The starting design is a 116-residue nanobody set against a putative translation factor (SUA5) from Betaproteobacteria, possibly a single domain of that protein.

Target: MSGSLAAHYAPTTPLRLVAPAQLADVVDALQQAGRRCAVVCRSPLPQAVSPHALRKLPDDPRGYARALYRALRELDHSAADLIVVEDVPVTPSWAAVTDRLRRSAAGAQATGLRDG

Starting nanobody: EVKLVESGGGLVQPGGSLRLSCAASGSSSSLLFMGWYRQTPGKQRDLVADISIKGSTRYGDSVKGRFTISRDNTKNTVYLQMNSLKPEDTAVYYCYGLTLDLSRYWGQGTQVTVSS

Predicted complex (target, then binder):
């Protein structure tokens, strides 16, 4: 019943997609700037990188898709300033996840505009 | 490019109030944070207050309880209500913005002078 009309979740917390190679640096920069960063990842983070909240999701498309919106909802309630999501592979098997992530990021960016 | 334009500075007696405004224009990128830093001659810029796009606030210790930051996301404008002003609040106040891609922007600064 995640029907075509409302098939995606957009958190109220701003959400940014980040390439896997840049994830640790982006999270570290945000934490050093005193910002509370919530992270969704598949890859482990270096021990020196300590985000405000973290959800590590399964490394397969079906498992990731099943867990994604619950993870985003939980992080949206974590008092984070920003949700940072590690990009998933750009392959056909991940296409549905990629679409969901891009929609979630676009919806979260629009949140500030809805305050009026 | 994001442009930040401050207004509302000036001369005020101790115990008085001022309201600063800062409007952001330019790029369509959302500002993850907007806020205010202040600087006295010979010192580094110190955080006065900032506010996330979601409304989460932070205040410098010396202004907590006296200053209130607020934000109108539909106007891309941040406000600083400064009450119970003291001579030590005298400084140049700089509007600050941080985009989702972590680019930092500063306004030109507005002078606040608290003097009898």
């Amino acid at each position: 019943m995640s029907g075509s009309l409302a098939a995606h979740y957009a958190p109220t917390t701003p959400l940014r997609l980040v390439a896997p190679a840049q994830l640790a640096d982006v999270v570290d920069a945000l934490q050093q700037a005193g910002r509370r960063c919530a992270v969704v990842c598949r890859s482990p983070l270096p021990q020196a990188v300590s985000p405000h909240a973290l959800r590590k999701l399964p490394d397969d498309p079906r498992g990731y898709a099943r867990a994604l919106y619950r993870a985003l909802r939980e992080l949206d309630h974590s008092a984070a300033d920003l949700i940072v999501v590690e990009d998933v592979p750009v392959t056909p098997s991940w296409a549905a996840v990629t679409d969901r992530l891009r929609r979630s990021a676009a919806g979260a960016q629009a949140t500030g505009l809805r305050d009026g | 490019e994001v442009k930040l334009v401050e207004s509302g500075g000036g001369l005020v007696q101790p115990g008085g109030s001022l309201r600063l405004s800062c409007a952001a224009s330019g790029s369509s990128s959302s500002l993850l944070f907007m806020g205010w830093y202040r600087q006295t001659p010979g010192k580094q810029r110190d955080l006065v207050a900032d506010i996330s796009i979601k409304g989460s606030t932070r205040y410098g210790d010396s202004v907590k309880g006296r200053f209130t930051i607020s934000r109108d996301n539909t106007k891309n404008t941040v406000y600083l209500q400064m009450n119970s002003l003291k001579p030590e609040d005298t400084a140049v106040y700089y509007c600050y913005g941080l985009t989702l891609d972590l680019s930092r922007y500063w306004g030109q600064g507005t002078q606040v002078t608290v003097s009898s």

Residues are numbered sequentially along each chain, not by an antibody scheme. All structures and binding effects described here come from computation, not measurement.

All three binding loops reach the target. In CDR1, Leu32 rests against the target's Pro14 and Leu82, and Phe33 against its Arg35 and Asp81. In CDR2, Asp50 forms a salt bridge with Arg35, Ile53 meets Pro14, and Lys54 lies along Thr12 and Thr13, hydrogen-bonding to the latter. The binder's Ser56 hydrogen-bonds to the target's Arg36, while its Arg58 bonds to the Gly34 backbone and sits near the like charge of Arg36. In CDR3, Leu100 touches the target's Gln109 and makes a backbone hydrogen bond to Arg16, and Leu102 leans on the helical Val26 and Leu30.

Each mutant is compared with the parent, the best design so far. Mutations always refer to the binder.

## Mutant S52A

Predicted binding after S52A is about the same. Ser52 in CDR2 only grazes the target's Asp81, and alanine settles more closely against it. The binder's Arg58 meanwhile moves its hydrogen bond from the Gly34 backbone to that of Ala33. Little seems to be gained or lost, and the parent is kept.

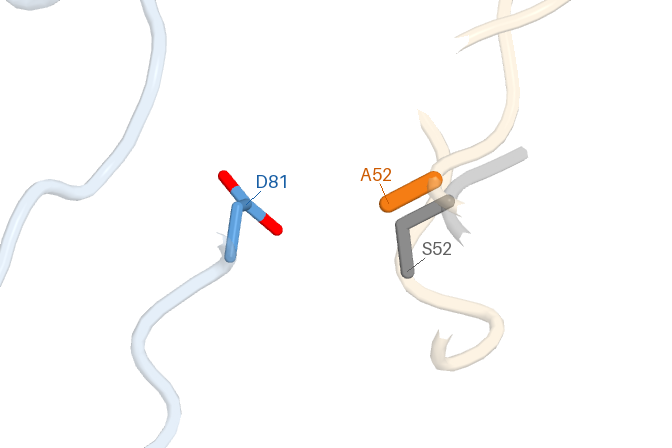
S52A beside the target's Asp81, with the old side chain gray, the new one orange and target residues blue. Here and below, any dashes link polar atoms that lie close in one sampled model; only those that persist from model to model count as bonds in the text.

## Mutant F33E/Y96E

With F33E/Y96E, modelled binding gets worse, and the mutant cannot be placed reliably on the target. In the parent, Phe33 covers the target's Arg35 and Asp81, while Tyr96 in CDR3 brushes Arg35. Glutamate might complement the arginine, but at position 33 it would trade a broad ring for a charge beside Asp81. Neither mutation is kept.

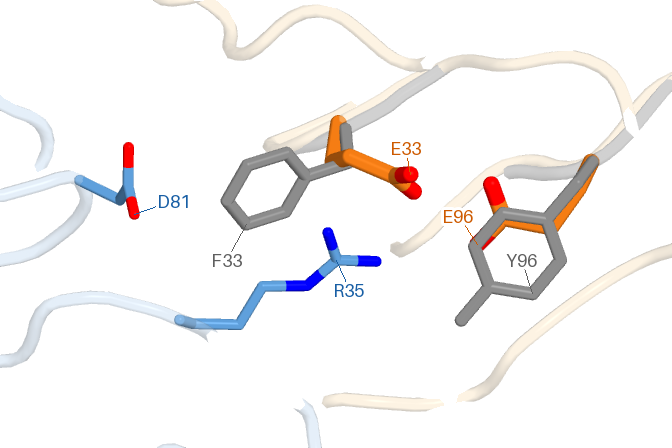
F33E/Y96E laid onto the parent's pose, with the target's Arg35 and Asp81.

## Mutant L102V

Introduce L102V and the prediction is a decline in binding, with no dependable bound structure. Leu102 in CDR3 reaches the target's hydrophobic Val26 and Leu30. Valine is also nonpolar but is a carbon shorter, so it probably falls short of this patch. Leucine stays.

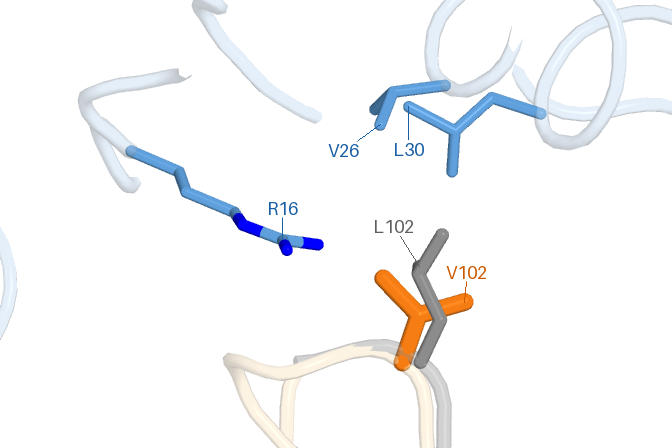
L102V overlaid on the parent's pose, near the target's Arg16, Val26 and Leu30.

## Mutant F33L/I53L

For the binder carrying F33L/I53L, computed association is disfavored relative to the parent, and its placement is uncertain. Both sites remain hydrophobic, but the flat ring against the target's Arg35 and Asp81 disappears, and the side chain meeting Pro14 branches differently. Either change of shape could be responsible, and both are dropped.

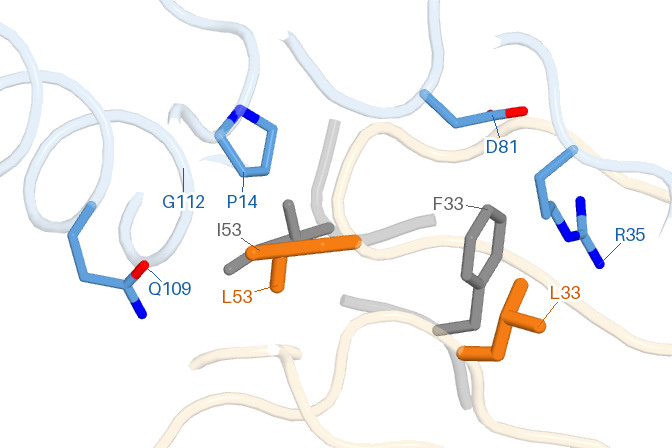
F33L/I53L with the target's Pro14, Arg35, Asp81, Gln109 and Gly112.

## Mutant F33D/K54N

Binding after F33D/K54N is predicted to be weaker, and no trustworthy complex emerges. Aspartate in place of Phe33 would bring negative charge near the target's Asp81. Asparagine may be too short to keep the contacts Lys54 makes with the target's Thr12 and Thr13. The two effects cannot be separated, and the parent stands.

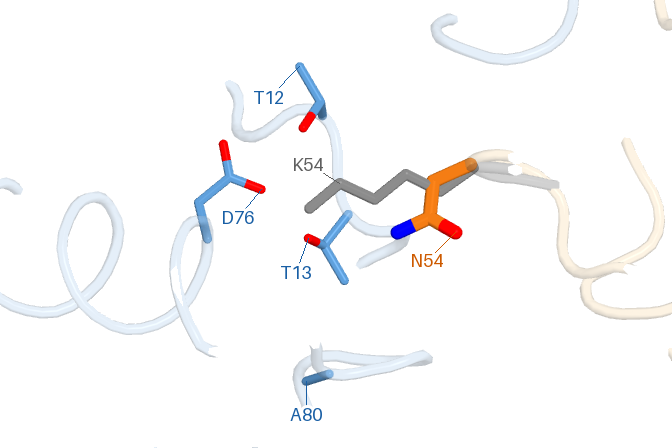
K54N superimposed on the parent's pose, among the target's Thr12, Thr13, Asp76 and Ala80.

## Mutant D50E/R58D

When it comes to D50E/R58D, expected binding gets worse, with the docking left unresolved. Two acids look well suited to the target's Arg35 and Arg36. However, glutamate lengthens the binder's half of an existing salt bridge, and aspartate cannot donate the hydrogen bond Arg58 gives to the Gly34 backbone. Matching charges is apparently not enough, and the pair is discarded.

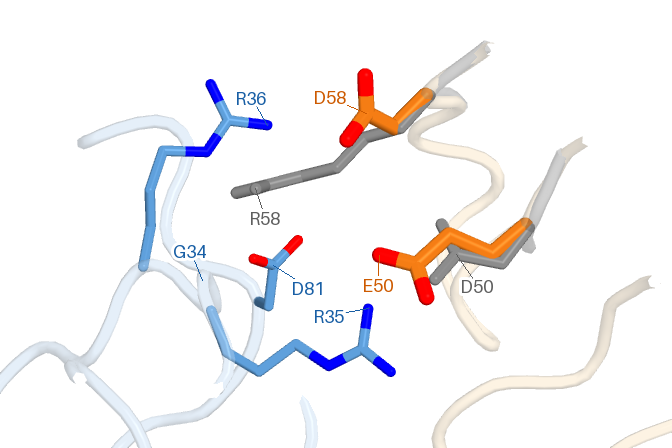
R58D/D50E laid onto the parent's pose, facing the target's Gly34, Arg35, Arg36 and Asp81.

## Mutant S56N/L98I

Introduce S56N/L98I and what you get is a large improvement in predicted binding. Ser56 in CDR2 hydrogen-bonds to the target's Arg36, whereas Asn56 lies against Asp81 and bonds to both it and the Ala79 backbone. The binder's Ser52 now also touches and hydrogen-bonds to Asp81, and Arg58 switches from the Gly34 backbone to Ala33. Position 98 in CDR3 only skims Arg35 as either residue. The richer polar network suggests that asparagine matters more, although it is not tested alone. This mutant becomes the parent.

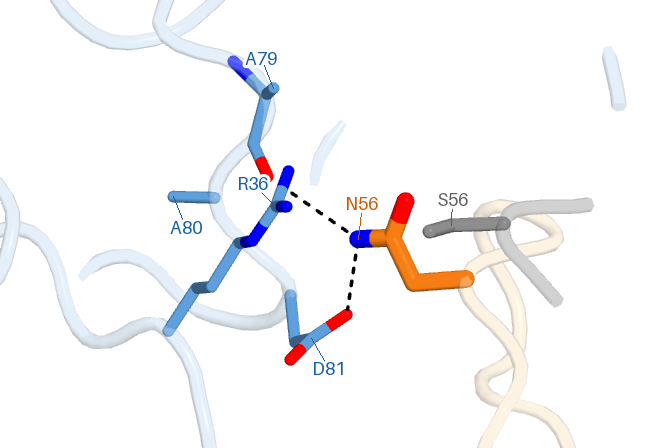
S56N with the target's Arg36, Ala79, Ala80 and Asp81.

## Mutant L32I/R58Q

For the binder carrying L32I/R58Q, modelled association is favored over the parent. Gln58 keeps the hydrogen bond to the target's Ala33 backbone while shedding a positive charge that, in this parent, lies near Arg35. Ile32 holds on to Pro14 but loses Leu82, and the binder's Asn56 gains contact with Arg36. Relief of repulsion is a plausible cause, though the mutations are not separated. Both are carried forward.

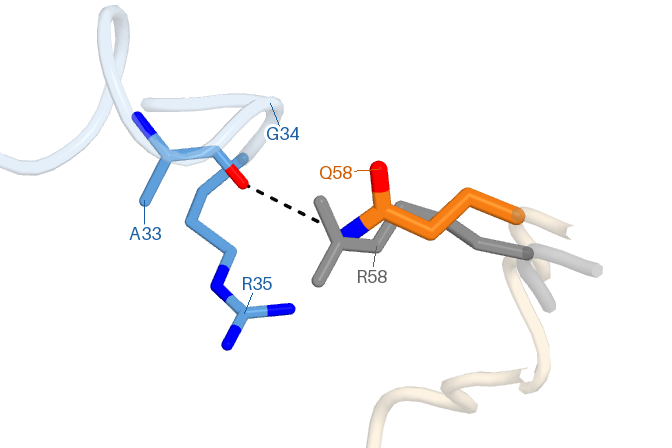
R58Q beside the target's Ala33, Gly34 and Arg35.

## Mutant F33L/D101R

Computed binding after F33L/D101R is much weaker, and the model finds no convincing arrangement. Leucine again removes the ring that meets the target's Arg35 and Asp81. Asp101 in CDR3 lies at the fringe of the target's Arg16, where an arginine would face a like charge. Both could hurt, and neither is retained.

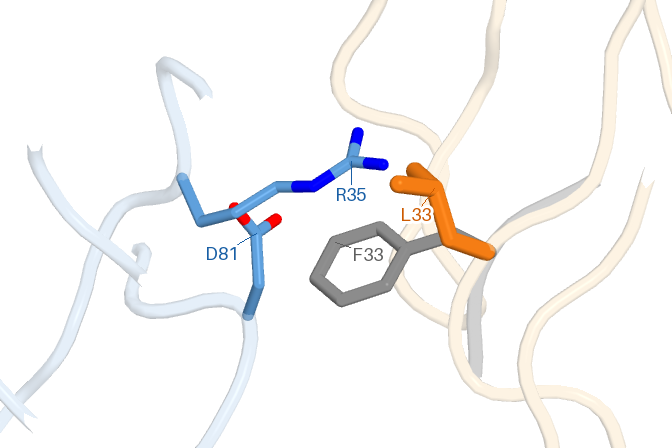
F33L overlaid on the parent's pose, with the target's Arg35 and Asp81.

## Mutant S52A on the current parent

With S52A in this background, predicted binding gets better. Alanine gives up the serine's hydrogen bond to the target's Asp81 but stays snug against that residue. Nearby, the binder's Lys54 leaves Pro14 and forms a salt bridge with Asp76, which may more than repay the lost bond. A mutation that was neutral earlier thus helps among different neighbors, and it joins the parent.

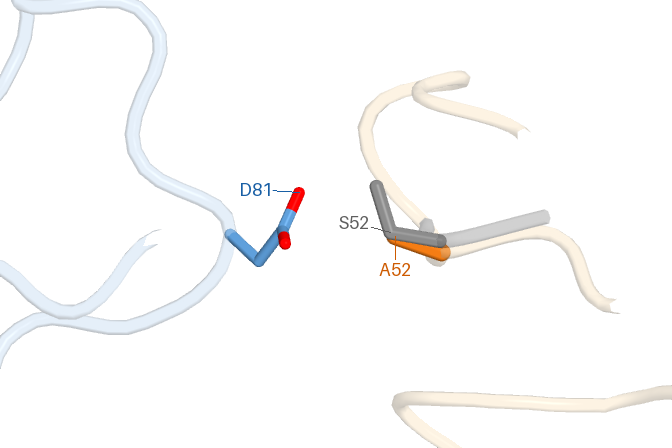
S52A next to the target's Asp81.

## Mutant S30R/Q58N

Introduce S30R/Q58N and the model shows a decline in binding. Ser30 in CDR1 touches the target's Leu113, while Arg30 instead hydrogen-bonds to the Ala108 backbone. The shorter Asn58 bonds to the Gly34 backbone in place of Ala33, and the binder's Leu102 loses Leu30. The new hydrogen bonds seem not to make up for the lost packing, and the parent is unchanged.

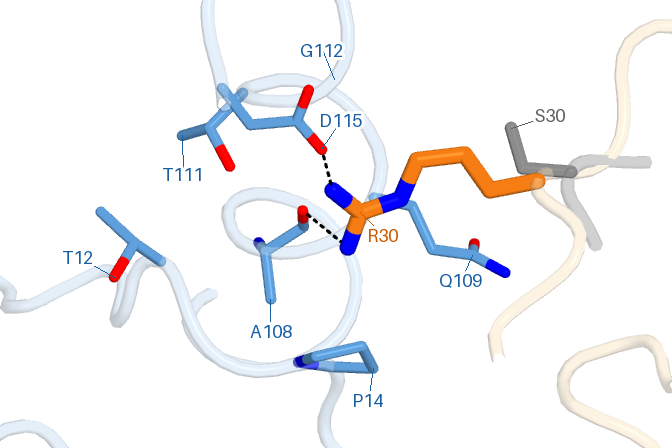
S30R with the target's Thr12, Pro14, Ala108, Gln109, Thr111, Gly112 and Asp115.

## Mutant I32L/L100Y

For the binder carrying I32L/L100Y, predicted association is strongly disfavored relative to the parent. Position 32 touches the target's Pro14 either way. Leu100 nestles among Leu15, Arg16 and Gln109, but the bulkier tyrosine keeps only Gln109 and turns to Pro14. Since earlier parents accommodate Leu32, tyrosine is the likelier cause. The pair is set aside.

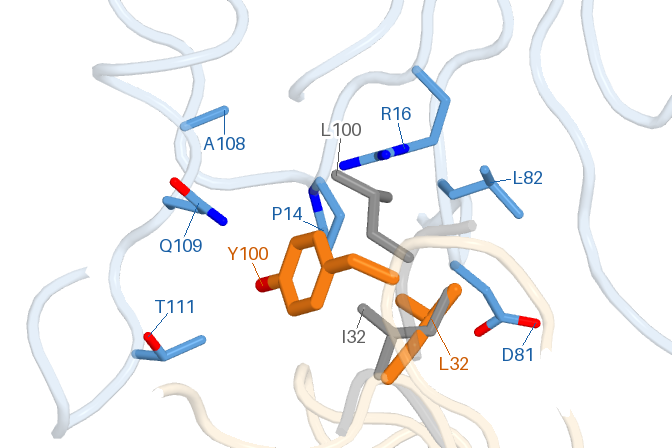
L100Y/I32L near the target's Pro14, Arg16, Asp81, Leu82, Ala108, Gln109 and Thr111.

## Mutant I53P

Binding after I53P is expected to be much weaker. Ile53 spans the target's Pro14 and Leu113, and proline reaches only Pro14. The binder's Asn56 also loses Arg36 and its bond to the Ala79 backbone, and Leu100 loses Leu15. Proline's constrained backbone may reshape CDR2, spreading the damage beyond one site. Isoleucine is retained.

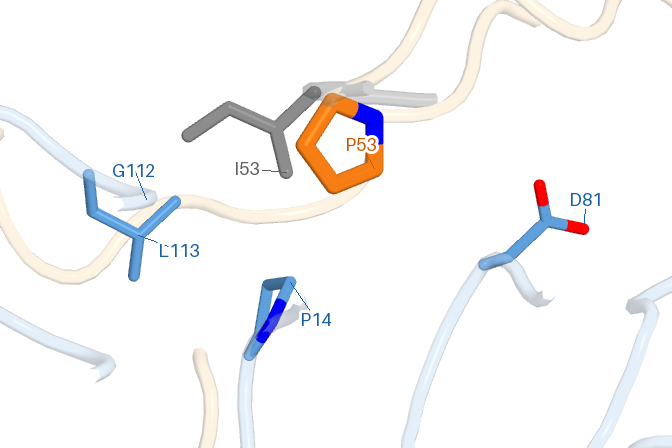
I53P with the target's Pro14, Asp81, Gly112 and Leu113.

## Mutant K54I

When it comes to K54I, modelled binding gets far worse. Lys54 hydrogen-bonds to the target's Thr12 and Thr13 and pairs with Asp76. Isoleucine offers neither a charge nor a side-chain donor and merely brushes the surrounding residues, while the binder's Asn56 loses Arg36. This polar site appears to need lysine's reach and amino group, so lysine stays.

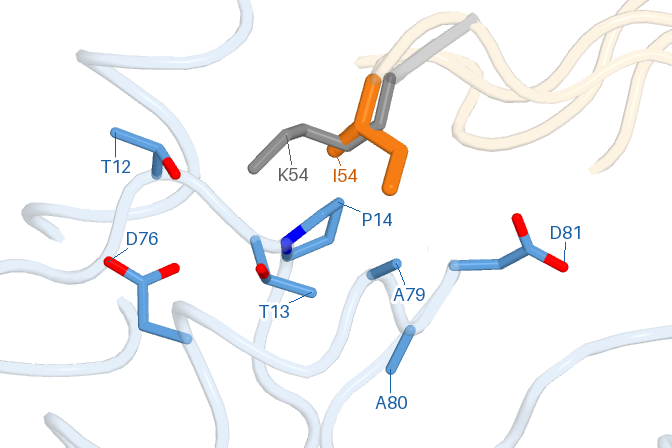
K54I among the target's Thr12, Thr13, Pro14, Asp76, Ala79, Ala80 and Asp81.

## Mutant D50L/L100V

Introduce D50L/L100V and the result is a steep decline in computed binding, with no reliable docking. Leucine cannot keep the salt bridge from Asp50 to the target's Arg35. Valine has less reach than Leu100 toward Leu15, Arg16 and Gln109. Either loss might suffice, and neither mutation is adopted.

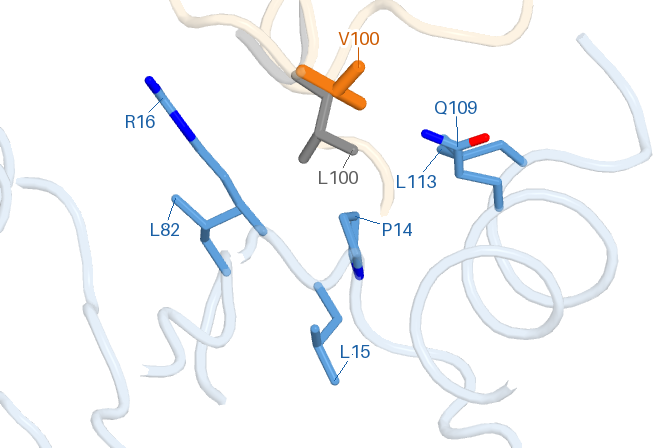
L100V laid onto the parent's pose, with the target's Pro14, Leu15, Arg16, Leu82, Gln109 and Leu113.

## Mutant F33Y

For the binder carrying F33Y, predicted association is heavily disfavored compared with the parent. Tyrosine preserves the contacts with the target's Arg35 and Asp81 and adds a hydrogen bond to Asp81. The only contact lost is between the binder's Leu102 and Arg16, so the contacts do not explain so large a drop. Phenylalanine remains.

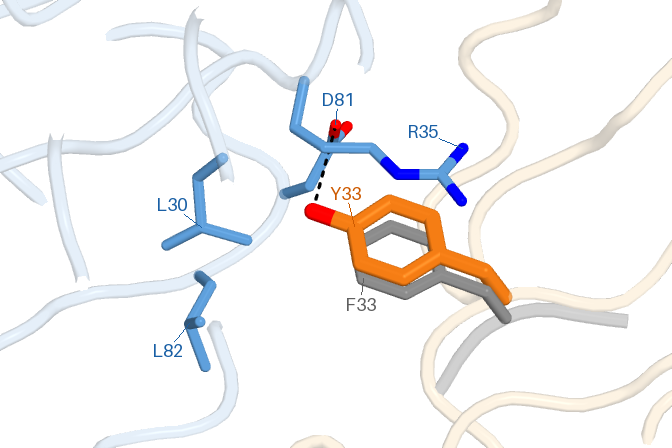
F33Y with the target's Leu30, Arg35, Asp81 and Leu82.

## Mutant I32F/L100K

Modelled binding after I32F/L100K is far weaker, and the binder's position becomes uncertain. Phenylalanine may crowd the target's Pro14, where Ile32 fits, and lysine would put a positive charge beside the target's Arg16 in place of nonpolar Leu100. Their shares are unknown, and the parent is kept.

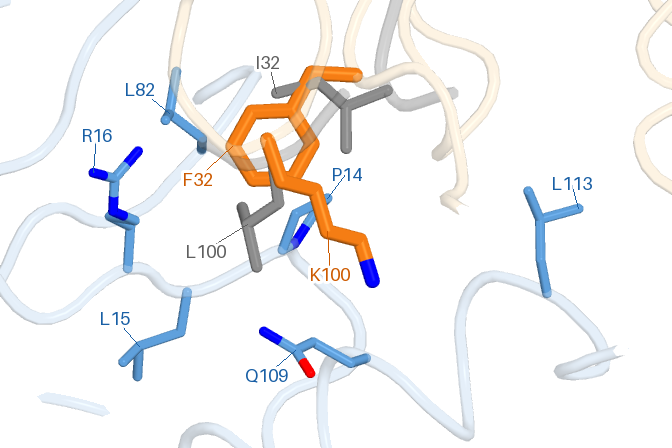
L100K/I32F near the target's Pro14, Leu15, Arg16, Leu82, Gln109 and Leu113.

## Mutant I32V

With I32V, predicted binding stays about where it was. Valine still meets the target's Pro14, and the binder's Leu100 exchanges its contact with Gln109 for one with Pro14. Isoleucine's extra carbon seems dispensable, but removing it brings no clear gain, so Ile32 stays.

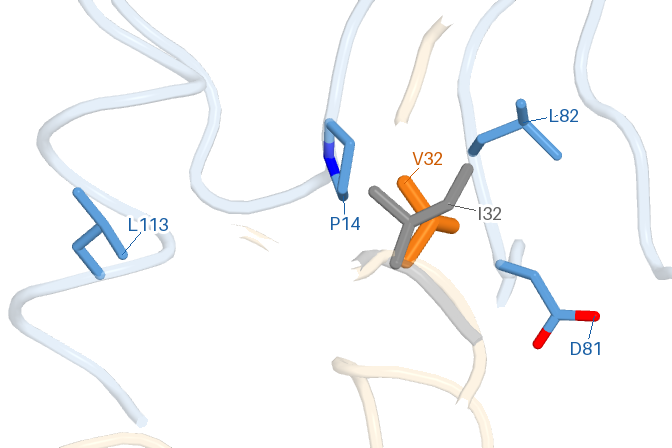
I32V with the target's Pro14, Asp81, Leu82 and Leu113.

## Mutant A52V/I98T

Introduce A52V/I98T and the prediction is a sharp decline in binding, without a credible bound structure. Ala52 already abuts the target's Asp81, so branched valine may not fit. Ile98 has only glancing contact with Arg35, though a polar threonine could disturb the binder's own loop. Neither mutation is isolated, and both are dropped.

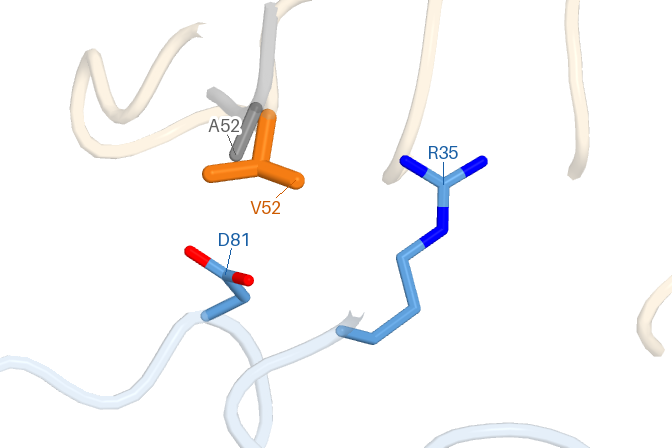
A52V superimposed on the parent's pose, with the target's Arg35 and Asp81.

## The resulting design

The best design overall carries L32I/S52A/S56N/R58Q/L98I. It has a confidently modelled interface and is predicted to bind far better than the starting nanobody.

Final nanobody: EVKLVESGGGLVQPGGSLRLSCAASGSSSSLIFMGWYRQTPGKQRDLVADIAIKGNTQYGDSVKGRFTISRDNTKNTVYLQMNSLKPEDTAVYYCYGITLDLSRYWGQGTQVTVSS

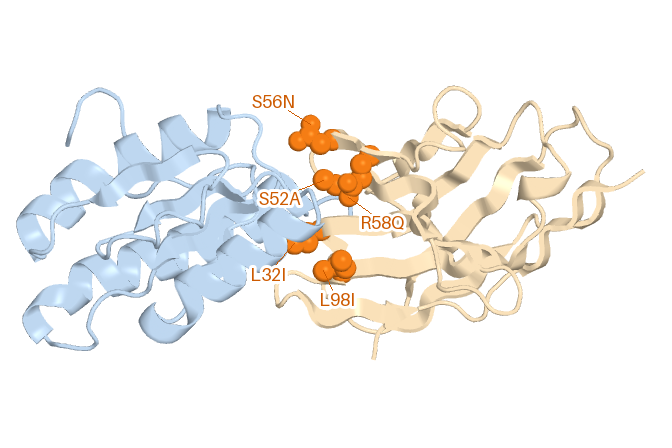
The whole final complex, with the target pale blue, the binder pale orange and the side chains that differ from the start as orange spheres.

Against this target, the predictions favor a closely fitted polar CDR2. The binder's Asp50 pairs with Arg35, and its Lys54 reaches Thr12, Thr13 and Asp76. Asn56 bonds to Ala79 and Asp81, and neutral Gln58 bonds to the Ala33 backbone without setting a positive charge beside the target's arginines. With those neighbors in place, a small alanine is preferred at position 52.

The nonpolar positions appear to select for shape. The models favor phenylalanine at 33 against the target's Arg35 and Asp81, isoleucine or valine at 32 against Pro14, and isoleucine at 53 across Pro14 and Leu113. In CDR3 they favor leucine at 100, beside Leu15, Arg16 and Gln109, and at 102, beside Arg16 and Leu30.

The clearest things to avoid, each tested alone, are tyrosine at 33, proline at 53, isoleucine at 54 and the shorter valine at 102. Replacements at 50 and 100 also fare poorly, though only paired mutants test them. An added hydrogen bond or complementary charge is no guarantee, and the predictions favor changes that keep the existing packing and salt bridges intact.